# Mutating a minibinder against a Microlunatus protein

The target is a pyridoxamine 5'-phosphate oxidase putative domain-containing protein from Microlunatus, and the starting design is a helical minibinder of 79 residues. All structures here are predicted, and each outcome comes from comparing computed interfaces, with nothing measured.

Target: MDASAPRPRRFNALPATECTARLQLGKVGRVGWNTTDGPLVLPVTYVYRDGQIIFRTSPYGVLSELRNVRQVAFEIDDFDVVSRTGWSVMARGWAKAAVKPDELVALWNEPDPVPWAAGNRPLFIIISPEQVSGREIVG

Starting design: SRISDDPEMREFLRVFADVVFEEARREGLSRREAKARAKRSQAEVFSLLYEQAARAGDRDEMGRAQADIDRLHREIRAL

The two are predicted to dock like this:
């Protein structure tokens, strides 16, 4: 069996430094978590700062549950359907609301994520990644 | 430089206080104790804004922040 199972060359793992770089440059991602009614995945605009993923939301919407939710996944990607190449990065960790005075002042003083949708979003959610991984598809 | 009087900052502070209150209740604090903690946390935000304004020489912002600190301390005493 000289063909010893051909190895797929379409997927490569991204090094951790590349995953972080993609998170730092990204603007939109998807946050996923388990609710009592099953899993949800919703898009958010975000910033990556000091190793944390930060986004703003309404205190009355479904994303506001993440003020108390402990475990989440966060995903970003960029794919080109014509070339059939691209990459994705996933962070797994814990979400919480900003509850410390210095956190609030720091978030207010820094460029914060600008929501694309209209509406007031005064609740900051901070995701602290424990695991970050990524894959790419090359042509 | 009207950070403490900015309507968006005030909405952040209101939501922040609600979150601090809710967390304190989950930790087992009484409603009164949780409210006091939330107000103390807001007062600390204004104290940080006061220090920031002082470094910038912004006397109007310092005055606005101090007024909110004083108000929150009075509210805590009335609980």
């Amino acid at each position: 069996m000289d063909a010893s199972a051909p190895r797929p060359r379409r997927f490569n793992a991204l090094p951790a430094t590349e995953c972080t770089a993609r998170l730092q440059l990204g603007k939109v991602g998807r946050v996923g978590w388990n609710t009592t009614d099953g899993p949800l995945v919703l898009p958010v605009t975000y910033v990556y700062r000091d190793g944390q993923i930060i986004f703003r939301t309404s205190p009355y919407g479904v994303l506001s549950e993440l003020r108390n939710v402990r475990q989440v996944a966060f995903e970003i990607d960029d794919f080109d359907v014509v070339s059939r190449t691209g990459w994705s990065v996933m962070a797994r960790g814990w979400a919480k609301a900003a509850v410390k005075p210095d956190e609030l002042v720091a978030l207010w003083n820094e460029p914060d994520p600008v929501p694309w949708a209209a509406g007031n979003r005064p609740l900051f959610i901070i995701i602290s990644p424990e695991q970050v991984s990524g894959r790419e598809i090359v042509g | 430089s009207r950070i403490s009087d900015d309507p968006e900052m005030r909405e952040f502070l209101r939501v922040f206080a609600d979150v601090v209150f809710e967390e304190a209740r989950r930790e087992g604090l009484s409603r009164r104790e949780a409210k006091a903690r939330a107000k103390r946390s807001q007062a600390e935000v204004f104290s940080l804004l006061y220090e920031q304004a002082a470094r910038a020489g912004d006397r109007d912002e310092m005055g606005r922040a101090q007024a909110d600190i004083d108000r929150l301390h009075r509210e805590i005493r009335a609980l």

Binder helix 1 lays F12, V15, F16, V19 and V20 across a largely nonpolar surface that includes target P59, V99, L104, P122 and F124. Near its beginning, binder D6, E8, M9 and F12 gather around target W108. Binder E8 and E22 form salt bridges with target R56 and R67, respectively. Helix 2 sets E44, V45, L48, L49 and Q52 against the target helix running from P101 to N109.

## Round 1: R14K

Binder R14, in helix 1, hydrogen-bonds to target Y60. Taken alone, the R14K variant may well bind as tightly as the starting design, according to the prediction.

Lysine keeps the positive charge but finds no lasting contact, which suggests that the bond to Y60 contributes little. The mutation is not kept.

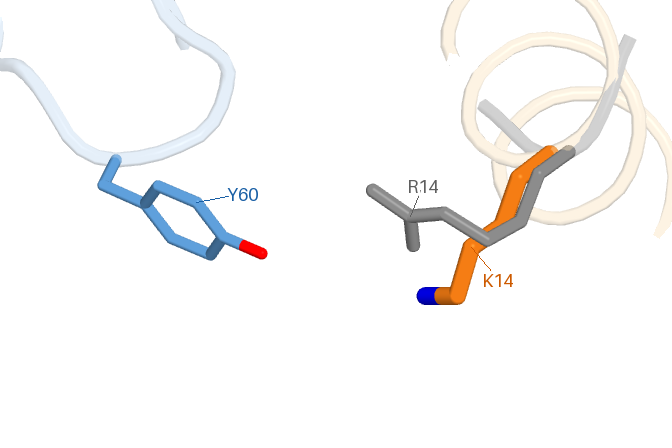
R14K near target Y60, with the old side chain in gray, the new one in orange and the target residue in blue. These views use one predicted model apiece and draw its polar contacts as dashes; only those that persist from model to model count as bonds in the text.

## Round 2: R26H

Binder R26, late in helix 1, hydrogen-bonds to N68 in a target loop. Of the two, the starting design and the R26H variant, neither is predicted to be the better binder.

The shorter histidine has no steady partner on the target, so this hydrogen bond also seems dispensable. R26 stays.

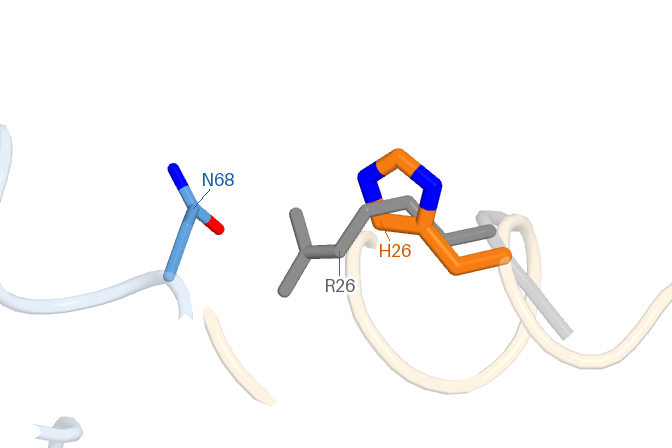
R26H beside target N68.

## Round 3: V15L

Binder V15, midway along helix 1, rests against target P59, P122 and L123. After V15L, the predicted affinity is much lower.

Leucine still touches P59 and P122 but loses L123, and the salt bridge from binder E22 to target R67 disappears. The longer side chain may fit poorly here and nudge the helix out of place. V15 stays.

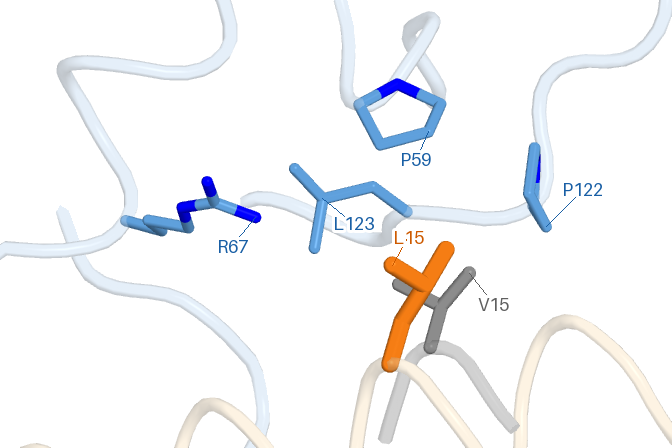
V15L among target P59, R67, P122 and L123.

## Round 4: M9F

Binder M9, early in helix 1, leans on target W108. In silico, M9F should raise affinity for the target.

Phenylalanine meets the same tryptophan. A flat, rigid ring probably offers the indole a better packing surface than flexible methionine does. The M9F variant becomes the best design so far.

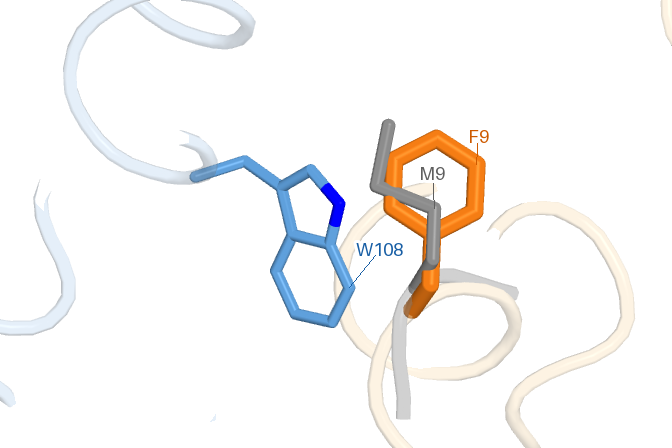
M9F next to target W108.

## Round 5: L48H

Binder L48, in helix 2, lies against target P101, D102 and V105. Taken alone, the L48H variant is predicted to bind less tightly than the best design so far.

Histidine reaches the same residues, so the contacts alone do not explain the loss. Its polar ring may be a poorer match for the nonpolar proline and valine. L48 stays.

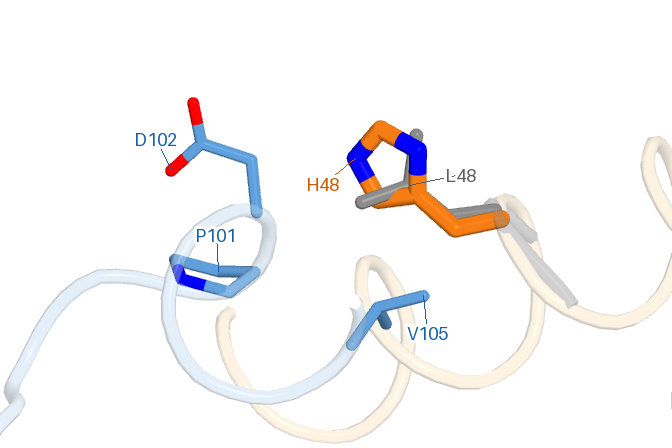
L48H with target P101, D102 and V105.

## Round 6: R26Q

This mutation puts a neutral amide in place of binder R26, the hydrogen-bond partner of target N68. Between the best design so far and the R26Q variant, the prediction favors neither.

Glutamine only grazes N68, while binder E11 gains a hydrogen bond to target N120. These changes may offset each other, or both may matter little. The mutation is dropped.

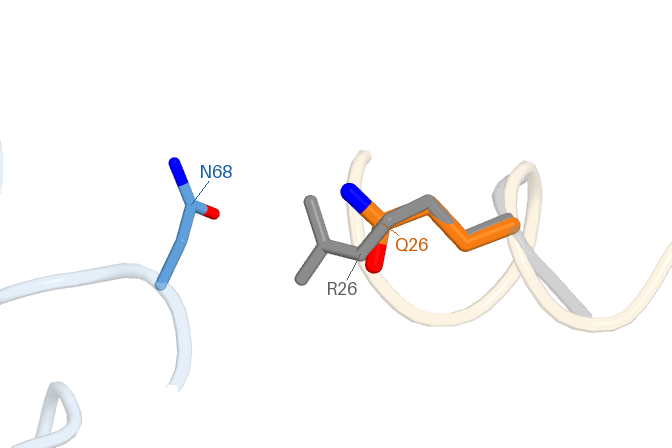
R26Q near target N68.

## Round 7: L48W

Tryptophan replaces binder L48, which sits on target P101, D102 and V105. After L48W, the computed affinity is far lower.

The new side chain retains only D102. Binder V19 also loses target V99, binder V45 loses target L104, and binder Q52 loses its hydrogen bond to target N109, although binder E11 gains one to target N120. The bulky indole plausibly disturbs the seating of both helices. L48 is retained.

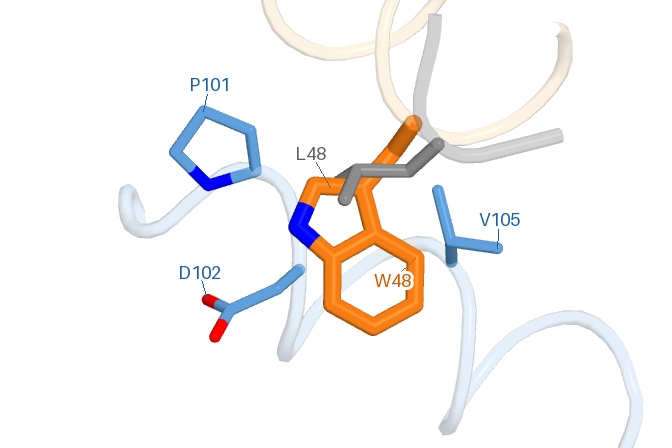
L48W alongside target P101, D102 and V105.

## Round 8: L48F

Binder L48, facing target P101, D102 and V105, now becomes phenylalanine. In silico, L48F should lower affinity sharply.

Phenylalanine keeps those partners and is nonpolar, so polarity cannot be the whole story at this position. With histidine, tryptophan and phenylalanine all faring worse, the likelier reading is that rings fit this spot less well than branched leucine. The mutation is discarded.

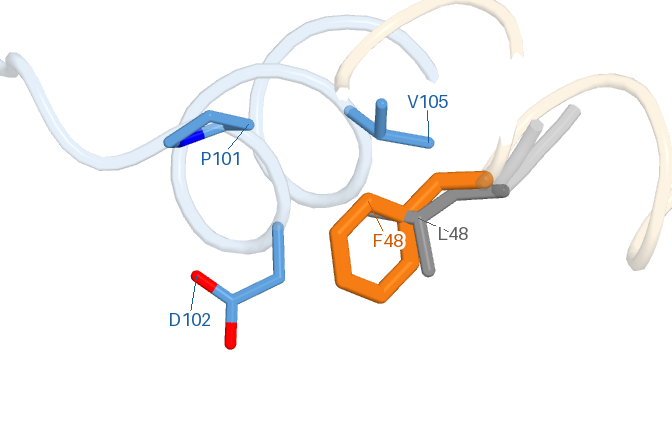
L48F with target P101, D102 and V105.

## Round 9: V15Y

Tyrosine takes the place of binder V15 among target P59, P122 and L123. Taken alone, the V15Y variant is expected to bind far less tightly than the best design so far.

Tyrosine keeps P59 and L123, loses P122, and both touches and hydrogen-bonds to target R67. As with leucine, the site seems too snug for a larger residue, and the new bond apparently cannot compensate. V15 stays.

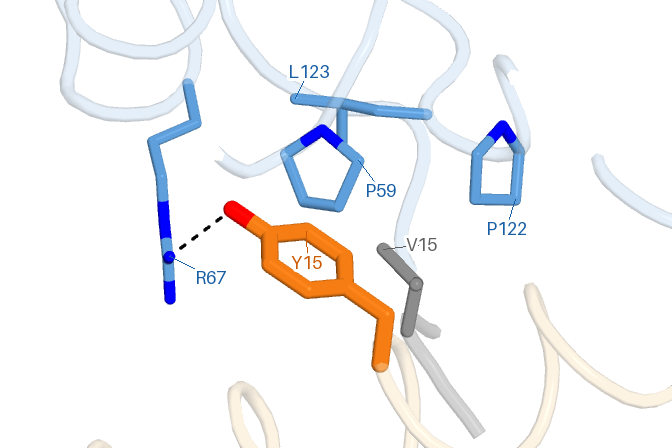
V15Y among target P59, R67, P122 and L123.

## Round 10: F9V

Binder F9, carried since round 4, lies against target W108. Of the two, the best design so far and the F9V variant, the former is predicted to be the better binder by a wide margin.

The variant cannot be placed reliably on the target, so its contacts are unknown. Valine may be too short to cover the tryptophan as methionine and phenylalanine do. F9 stays.

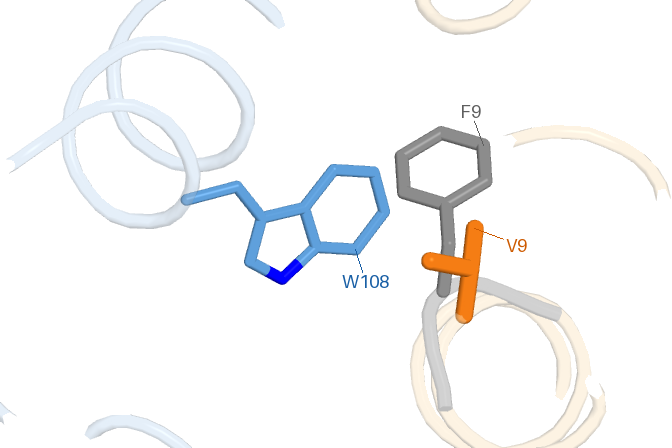
F9V with target W108.

## Round 11: E11Y and F16E

Both mutations fall in helix 1. Binder E11 touches target P122, while binder F16 spans target A98, V99, K100, P101 and L104. After E11Y and F16E, the modelled affinity is much lower.

Y11 hydrogen-bonds to target Y60 and contacts target N120 and P122. E16 holds only target L104, which binder V45 no longer reaches. Putting a charge into a mostly nonpolar patch is a plausible cause, but neither mutation is tested separately. Both are dropped.

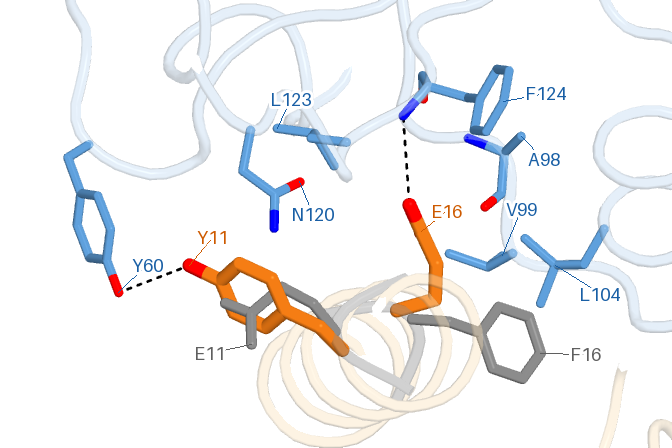
F16E and E11Y with target Y60, A98, V99, L104, N120, L123 and F124.

## Round 12: I3L and R59A

Binder I3, in the opening loop, touches target W108, while binder R59, in helix 3, has no persistent target contact. In silico, I3L and R59A together should raise affinity.

L3 merely brushes W108, A59 makes no steady contact, and binder E11 gains a hydrogen bond to target N120. That bond also appears in rounds 6 and 7 without a net benefit, so the contacts leave the gain unexplained, and neither mutation can be credited alone. Both join M9F in the best design so far.

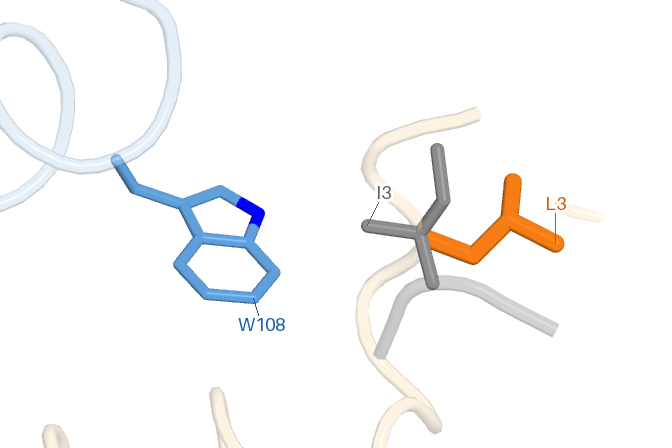
I3L near target W108.

## Round 13: F12I

Binder F12, in helix 1, sits among target R56, W108, P122 and F124. Taken alone, the F12I variant is predicted to bind more tightly than the best design so far.

Isoleucine gives up R56, keeps the others and adds target L104. Its compact, branched shape may settle better into the nonpolar part of this site. F12I is carried forward.

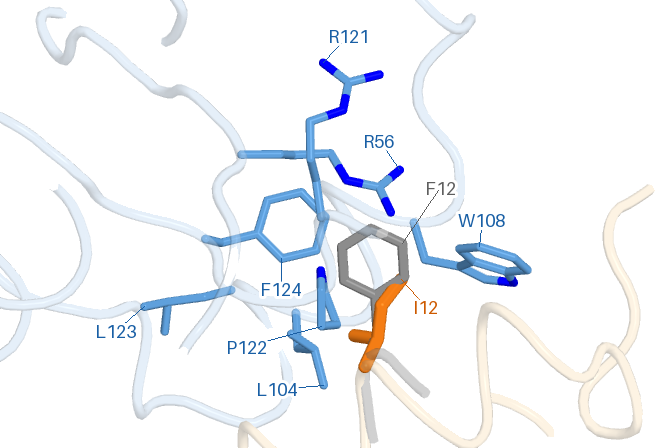
F12I amid target R56, L104, W108, R121, P122, L123 and F124.

## Round 14: D6L

Binder D6, in the loop before helix 1, rests on target W108. Of the best design so far and the D6L variant, neither is computed to bind better.

Leucine touches the same tryptophan. This loop position may be too exposed for a more hydrophobic side chain to pay off. D6 stays.

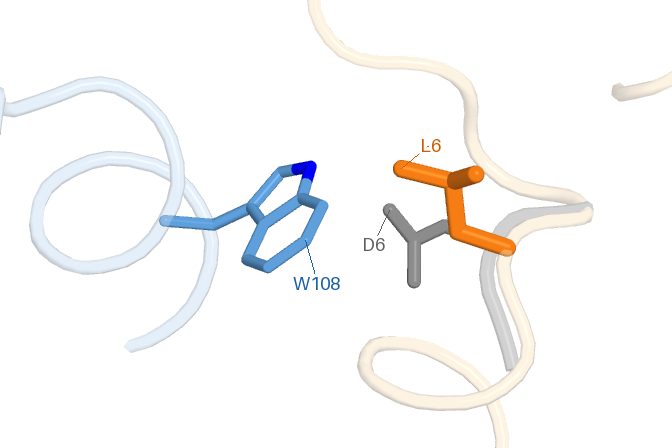
D6L beside target W108.

## Round 15: V19M

Binder V19, in helix 1, contacts target A97 and V99. After V19M, the predicted affinity is about the same.

Methionine keeps A97, leaves V99 and extends to target R67 and L123. This looks like an even trade at a position with room for a flexible chain. V19 stays.

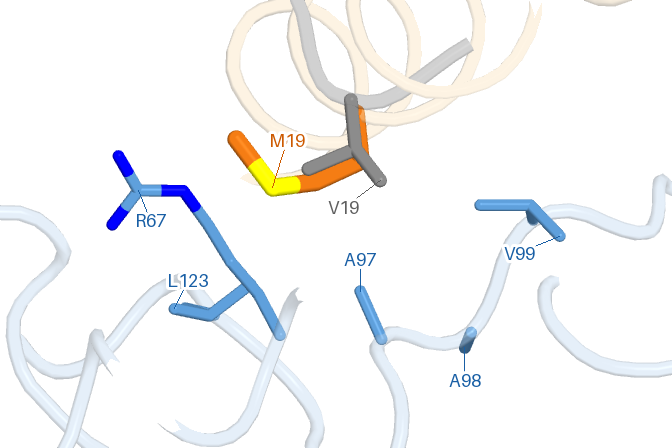
V19M with target R67, A97, A98, V99 and L123.

## Round 16: R26L

A nonpolar side chain replaces binder R26, which hydrogen-bonds to target N68. In silico, R26L should leave affinity essentially unchanged.

Leucine forms no stable contact with the target. Together with the histidine and glutamine results, this suggests that position 26 adds little to the interface. R26 stays.

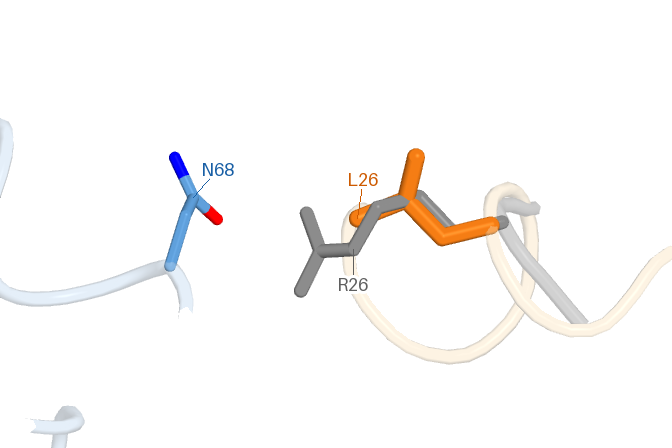
R26L near target N68.

## The final design

The overall best design is the one from round 13, carrying I3L, M9F, F12I and R59A. It is predicted to bind far better than the starting design, and its interface is modelled with confidence.

Final design: SRLSDDPEFREILRVFADVVFEEARREGLSRREAKARAKRSQAEVFSLLYEQAARAGDADEMGRAQADIDRLHREIRAL

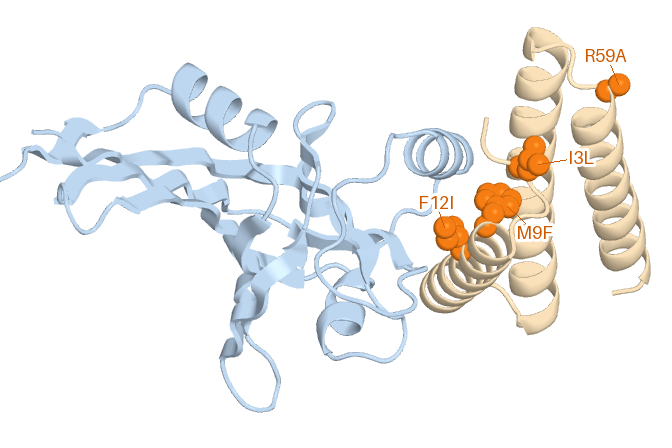
The whole final complex, with the target in pale blue, the binder in pale orange and the side chains that differ from the start as orange spheres.

## What this target wants from a binder

The predictions favor a nonpolar face on helix 1, with each side chain sized to its site. At binder position 9, against target W108, phenylalanine does better than methionine and far better than valine. Position 12 prefers isoleucine to phenylalanine among target L104, W108, P122 and F124. Position 15 favors small valine, with leucine and tyrosine both costly. Binder F16 covers the target stretch from V99 to L104 and seems worth keeping, though the evidence comes from a paired mutation. On helix 2, position 48 favors leucine over every ring tried against target P101, D102 and V105.

Binder positions 6, 14, 19 and 26 tolerate the substitutions tried, and the hydrogen bonds to target Y60 and N68 appear to matter little. The changes to avoid, by these predictions, are a short side chain at 9, extra bulk at 15, a ring at 48 and probably a negative charge at 16.